User: The target is an archaeal restriction endonuclease type IV Mrr domain-containing protein.

Target sequence: MPFARDVQADFEKRVVSYLERRGYRIFDDRAILKDIFGRSFKAKLVIDSNGAKYILVIKNWKRPVGVNVLARYDIILQRLLHSSHLKPNIRGIIIAAPSFSYSAIAYSERVKNYGIIMMLIDSRQIG

Starting nanobody, numbered sequentially along the chain: DVQLVESGGGLVQPGGSLRLSCAASESISGIPVLAWYRQGPGEQRELVAVITAVGQTDYADSVKGRFTISRDNAKNMVYLLMSNLRPEDTAVYYCNRLRGGPWGQGTQVTVSS

Computed backbone of the complex, before any changes:
Amino acid sequence: MPFARDVQADFEKRVVSYLERRGYRIFDDRAILKDIFGRSFKAKLVIDSNGAKYILVIKNWKRPVGVNVLARYDIILQRLLHSSHLKPNIRGIIIAAPSFSYSAIAYSERVKNYGIIMMLIDSRQIG
Amino acid sequence: DVQLVESGGGLVQPGGSLRLSCAASESISGIPVLAWYRQGPGEQRELVAVITAVGQTDYADSVKGRFTISRDNAKNMVYLLMSNLRPEDTAVYYCNRLRGGPWGQGTQVTVSS
Repeated sequence: MPFARDVQADFEKRVVSYLERRGYRIFDDRAILKDIFGRSFKAKLVIDSNGAKYILVIKNWKRPVGVNVLARYDIILQRLLHSSHLKPNIRGIIIAAPSFSYSAIAYSERVKNYGIIMMLIDSRQIG
Repeated sequence: DVQLVESGGGLVQPGGSLRLSCAASESISGIPVLAWYRQGPGEQRELVAVITAVGQTDYADSVKGRFTISRDNAKNMVYLLMSNLRPEDTAVYYCNRLRGGPWGQGTQVTVSS
């Protein structure tokens, strides 16, 4: 049986493989971005075949990922999209996890009505 | 598009408090992030506070601990409670969605020593 760290690394590889099959590739594994108030944080970026970039967040948690996680990243993404000098380089966020709560899924669907690209990818899609 | 109307500004002494209100023309329950901005004389508009649809908040460092943003989805209201006001808080305050939309007229806050 693999240790917990080995299981997490295996999940991350599956997520990356899934994204590669969908035309994404890793653009920058250690990007330095700024949050809504200019504080720095590290992020993974992927790029699609059209040159659009996305923040990639991988949460290999036993419990479903909840709405509070999505809301935190929503604030970060809104800062990036609000800043004109960052357009059009970052279009949205991809959050990959084994599962999401119903409230998280509803949240992600609701934010689409306001032009926020927040894609949730769970274990059913990854395989 | 949602219309947002600011009110509650005024003249206060340093150390004073004010509560700003923002009335929305439509339901705000689905708006992912609402915000307060301010623009001082000769300054660019700056972000002051944000609140998500689920009640998570964040603030500019200059106002953290003194300002509190809140939202009341049932009343379609956003609020900014400002405490321990300083002369540098003097500005026109605006409410908007974080992605932007039409700006309202704002509400003037003047902190005069």

All structures and binding effects here are computed predictions rather than measurements.

Comment on whether G30V with V50M in the nanobody favours or disfavours binding.

Advisor: It is predicted to do neither, so the starting sequence remains the working design. In CDR1, position 30 only grazes target R110 and Y114 as either glycine or valine. In CDR2, the longer M50 rests against target F37, I75 and R79, where valine made little contact. Binder V54 loses target V67, however, which may offset the gain.

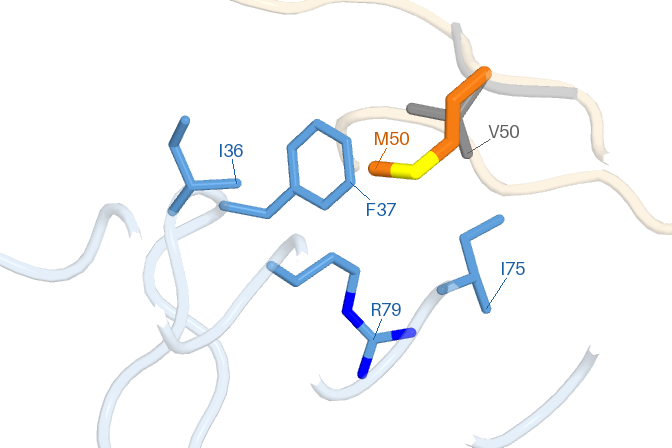
V50M is shown with the old side chain in gray, the new in orange, and target I36, F37, I75 and R79 in blue. In every panel, a dashed line is a polar contact in that particular model; the text follows the consensus of the predictions, so the two can differ.

User: True or false: combining V50Y, D58E and L98T strengthens binding.

Advisor: False; predicted binding gets weaker. In the working design, D58 forms a salt bridge with target R39, and L98 in CDR3 lies against target I36 and Q78. This candidate cannot be placed reliably, so crowding by tyrosine or lost leucine packing is only a guess.

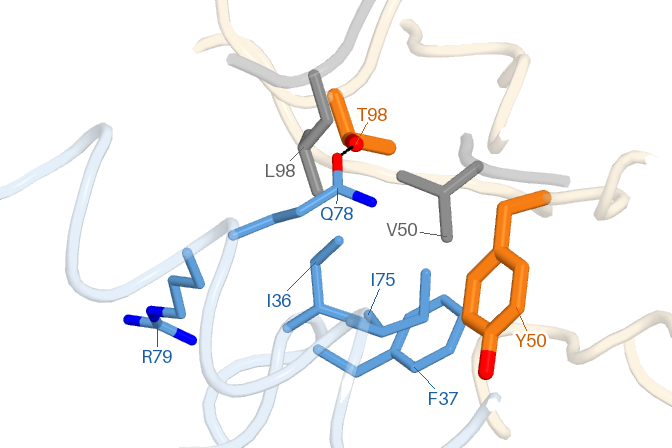
L98T and V50Y are shown with target I36, F37, I75, Q78 and R79.

User: Does the V33A, A53R, V54A candidate show enhanced affinity over the working design?

Advisor: No, its predicted affinity is diminished. Beforehand, binder V54 sits against target V67 and Y107, while binder V33 and A53 only skim the surface. The new arrangement is uncertain, but the two alanines remove nonpolar surface, and a bulky arginine may fit poorly beside target Y107.

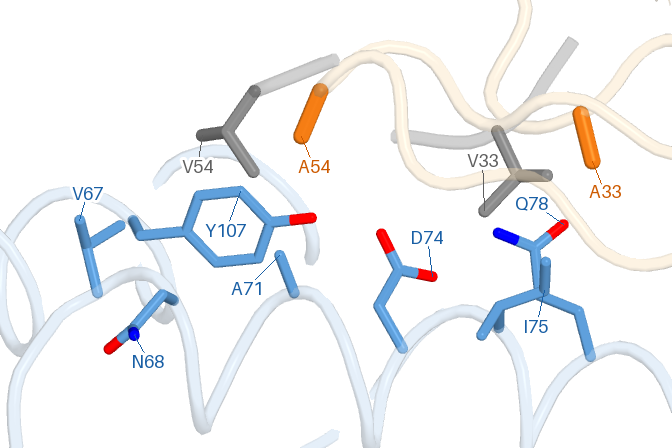
V54A and V33A are shown with target V67, D74, I75, Q78 and Y107.

User: If the working design acquires V50T and T52F, which direction would binding move?

Advisor: Downward, the predictions suggest. Binder T52 fits against A71 and I75 on a target helix, where a phenyl ring may be too large, and V50T puts a hydroxyl near hydrophobic side chains. Without a dependable model of this complex, both explanations are tentative.

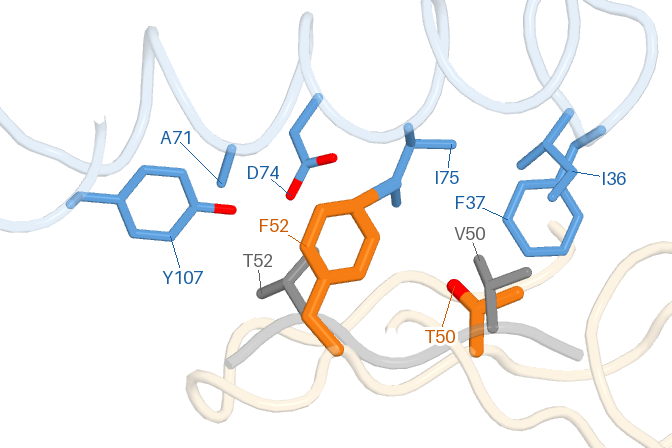
T52F and V50T are shown with target I36, F37, A71 and I75.

User: Would I31P with R99F likely compromise the binder's hold on the target?

Advisor: Unlikely; the hold is predicted to tighten greatly, and this becomes the working design. In CDR3, R99 touched target L81 and hydrogen-bonded to the backbone of target Y114. F99 instead nestles among target I36, Q78, R79 and H82, spanning a loop and a helix. In CDR1, P31 makes less contact with target Y114 than isoleucine did. Burial of the aromatic ring is a plausible reason for the gain, though the two mutations are not tested separately.

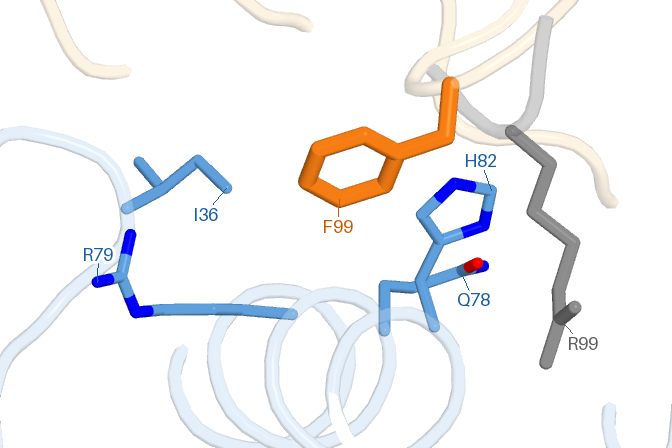
R99F is shown with target I36, Q78, R79 and H82, with the old binder laid onto the new pose.

User: Up, down, or flat: binding after P31Y and F99K?

Advisor: Down, by prediction. Y31 leans on target Y114, but K99 keeps only target H82 among the phenylalanine's partners, adding a backbone hydrogen bond to it. A flexible, charged chain probably fills this site less well than a ring.

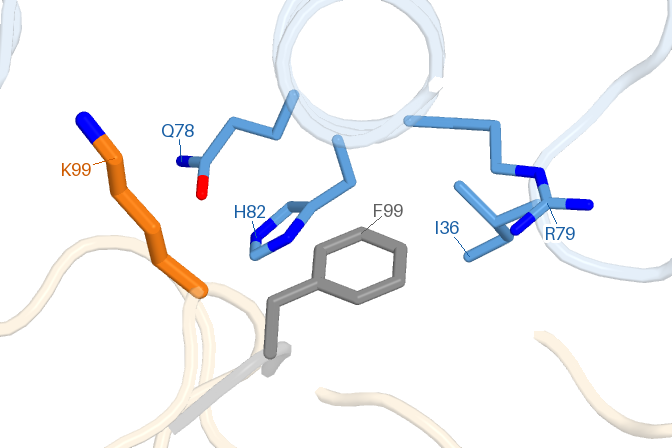
F99K is shown with target I36, Q78, R79 and H82.

User: Comment on whether the combination of V33Y, D58N and F99S favours or disfavours binding.

Advisor: It strongly disfavours predicted binding. Y33 trades valine's contact with target I75 for D74 and Q78, hydrogen-bonding to D74. Neutral N58 still touches target F37 but loses the salt bridge to R39, and little S99 retains only target H82. Binder Y59 also loses its backbone hydrogen bond to target R39. Together these losses probably outweigh anything the tyrosine adds.

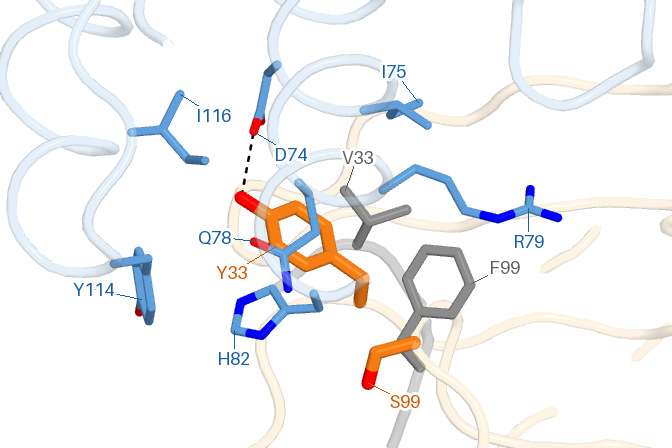
V33Y and F99S are shown with target D74, I75, Q78, R79 and H82.

User: True or false: T52N, L98S and F99I together strengthen binding.

Advisor: False; computed binding weakens. N52 hydrogen-bonds to the backbone of target A71, and S98 replaces leucine's packing with a hydrogen bond to target Q78. I99 keeps target Q78 and H82 but misses R79, and neither CDR3 position now reaches target I36. New hydrogen bonds must compete with water, so they may not repay the lost hydrophobic contact.

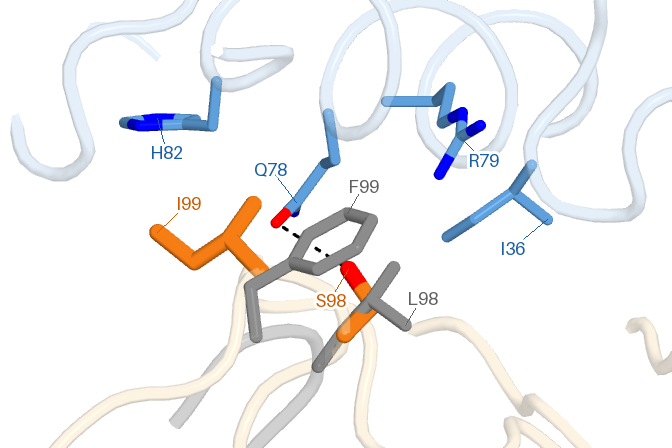
F99I and L98S are shown with target I36, Q78, R79 and H82.

User: Does the V33L, F99R candidate show enhanced affinity over the working design?

Advisor: No, modelled affinity is diminished. L33 keeps target I75 and adds Q78. The restored R99 returns to target L81 and the Y114 backbone, keeping Q78 but leaving I36, R79 and H82. Since binder P31 is still present, this supports a preference for phenylalanine at 99, although V33L could contribute.

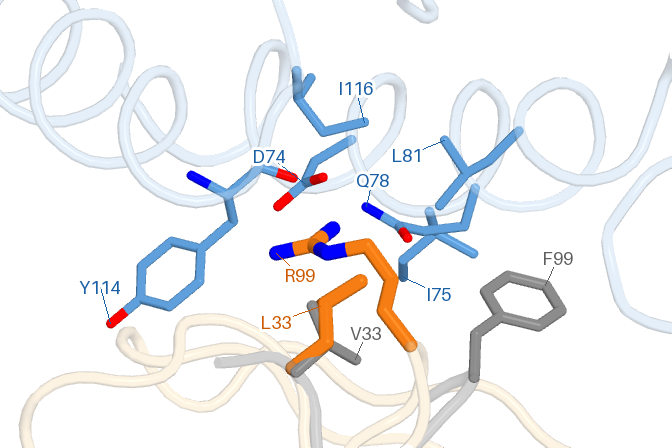
F99R and V33L are shown with target I75, Q78, L81 and Y114, with the old binder laid onto the new pose.

User: Suppose the working design acquires V33E and L98H. Which way would binding move?

Advisor: Steeply downward, according to the predictions. Binder V33 covers target I75, and binder L98 meets target I36 and Q78. No trustworthy placement emerges for the candidate, but both mutations bring polar groups to hydrophobic contacts, and glutamate might be repelled by target D74.

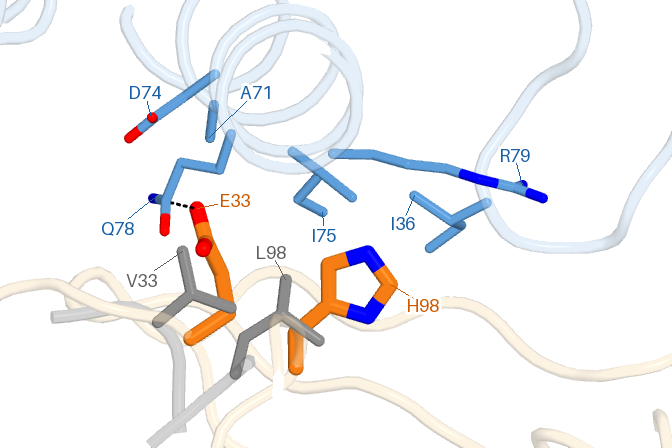
V33E and L98H are shown with target I36, D74, I75 and Q78.

User: Would P32W, V33I and L34M likely compromise the hold on the target?

Advisor: Unlikely; the hold is expected to tighten, and all three CDR1 mutations join the working design. V33 rested on target I75 alone, whereas I33, one carbon larger, also reaches target D74 and Q78. W32 lies against target Y114 as proline did, and position 34 has no persistent target contact before or after. Binder V50 also gains target I75. Fuller packing along the helix may explain the improvement, but no single mutation can be credited.

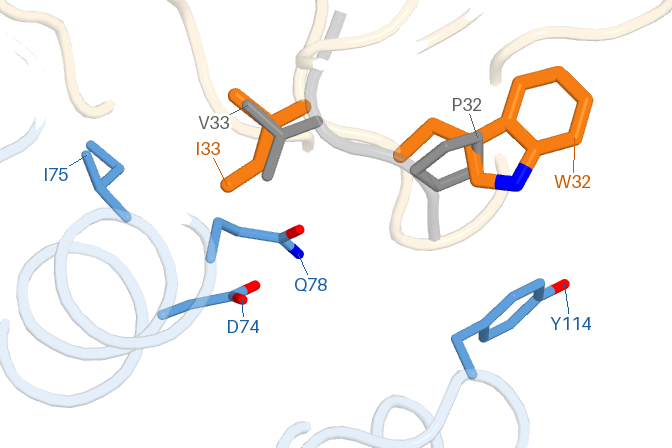
V33I and P32W are shown with target D74, I75, Q78 and Y114.

User: Up, down, or flat: binding after I33S and D58S?

Advisor: Down, by a large predicted margin. S33 gives up isoleucine's packing on the target helix and only brushes Q78 there. S58 loses the salt bridge with target R39 and most contact with F37. It also removes a negative charge near target D35, but any relief is apparently too small to compensate.

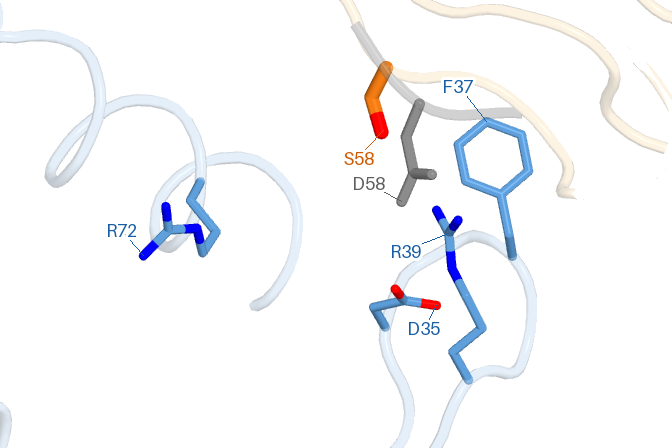
D58S is shown with target D35, F37, R39 and R72.

User: Comment on whether Y59E with L98Q and F99H favours or disfavours binding.

Advisor: It is predicted to disfavour binding heavily. Binder L98 and F99 together cover target I36, Q78, R79 and H82, which more polar replacements may suit poorly. Binder Y59 bonds to target R39 through its backbone, so that contact says little about Y59E. The candidate's own contacts are too uncertain to describe.

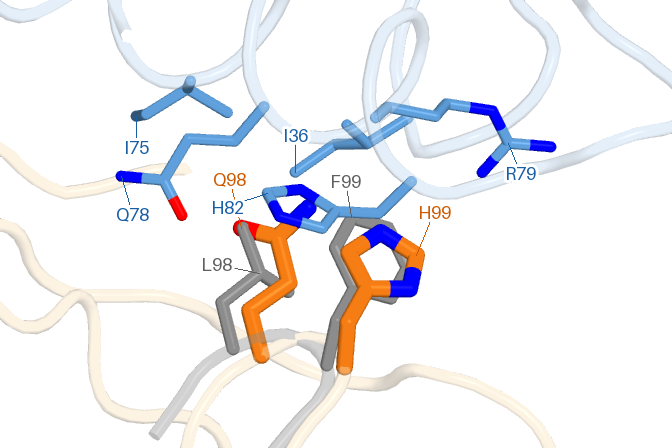
F99H and L98Q are shown with target I36, I75, Q78, R79 and H82.

User: True or false: combining P31F, D58G and F99G strengthens binding.

Advisor: False; predicted binding is far weaker. The glycines remove the side chains that pair with target R39 and fill the site between target I36 and H82, and they may loosen the backbone. The complex is not modelled reliably, so whether F31 keeps proline's contact with target Y114 is unknown.

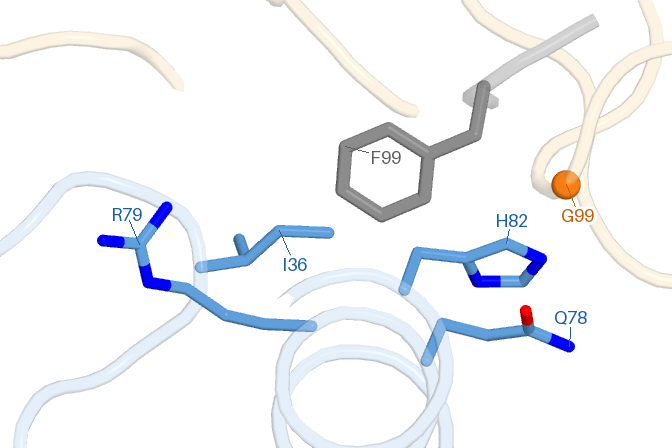
F99G is shown with target I36, Q78, R79 and H82.

User: Does the I33T, L98E candidate show enhanced affinity over the working design?

Advisor: No, computed affinity is greatly diminished. T33 hydrogen-bonds to target Q78 but loses isoleucine's broader packing, and E98 scarcely reaches that same glutamine, which leucine rested against. Binder F99 and D58 are unchanged, which suggests that they cannot make up for polar side chains at both 33 and 98.

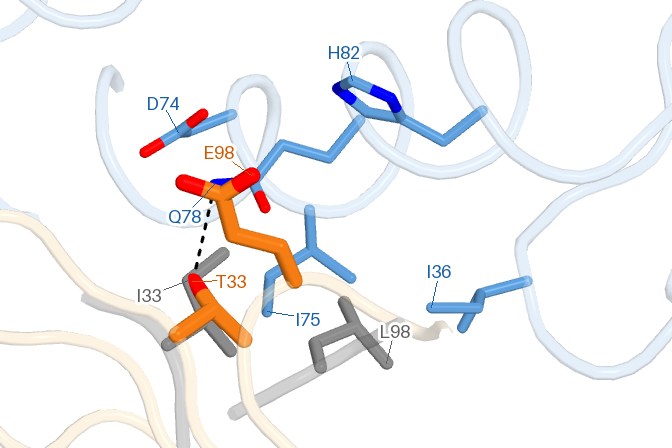
I33T and L98E are shown with target I36, D74, I75, Q78 and H82.

User: If the working design takes on V50M, D58W and F99Y, where would binding go?

Advisor: Far downward, by prediction. Tryptophan cannot replace the salt bridge from binder D58 to target R39, and tyrosine's hydroxyl may be awkward in the site binder F99 occupies. V50M appeared earlier in a neutral candidate, making it a less obvious suspect. With no credible bound structure, the cause stays unresolved.

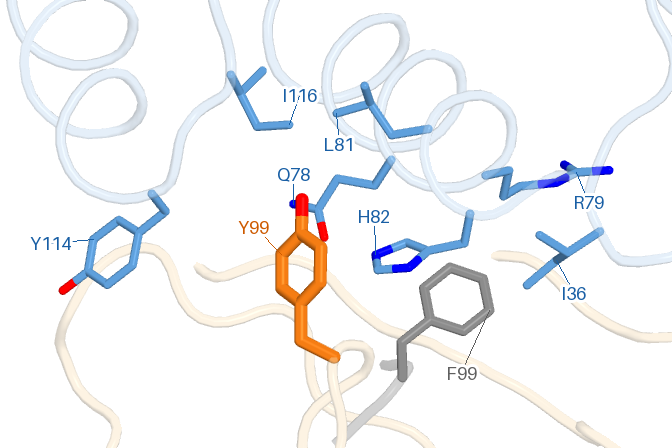
F99Y is shown with target I36, Q78, R79 and H82.

User: Which design comes out best overall?

Advisor: The one carrying I31P, P32W, V33I, L34M and R99F. It is predicted to bind far better than the start, and its interface is modelled with confidence.

Final sequence: DVQLVESGGGLVQPGGSLRLSCAASESISGPWIMAWYRQGPGEQRELVAVITAVGQTDYADSVKGRFTISRDNAKNMVYLLMSNLRPEDTAVYYCNRLFGGPWGQGTQVTVSS

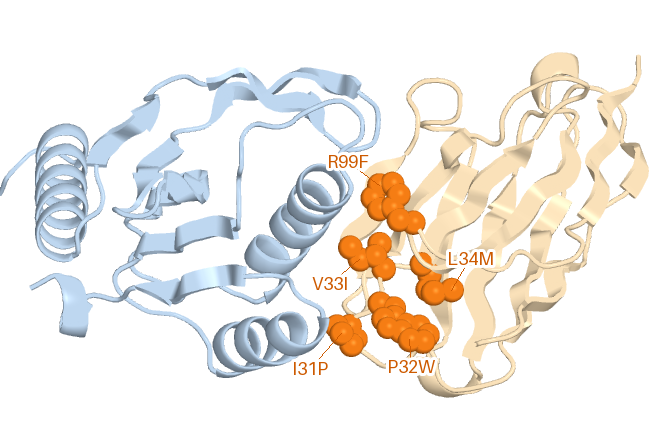
The whole final complex shows the target in pale blue and the binder in pale orange, with side chains that differ from the start as orange spheres.

User: What does this target want from a binder?

Advisor: The predictions favour hydrophobic coverage of the target's I36 and F37 loop and its helix from A71 to H82. On the binder, that means phenylalanine at 99, leucine at 98 and isoleucine at 33, supported by compact V50 and T52 and framework L47 and A60. Binder P31 and W32 meet target Y114, while binder V54 covers target V67 and Y107. The favoured design also keeps acidic D58 and D61, both paired with target R39.

The predictions argue against small or polar side chains at binder 33, 98 and 99, even when they add a hydrogen bond, and against giving up aspartate at 58. Bulky rings at 50 and 52 also look unpromising. Because every candidate combines mutations, these preferences are inferred from patterns across candidates rather than isolated effects.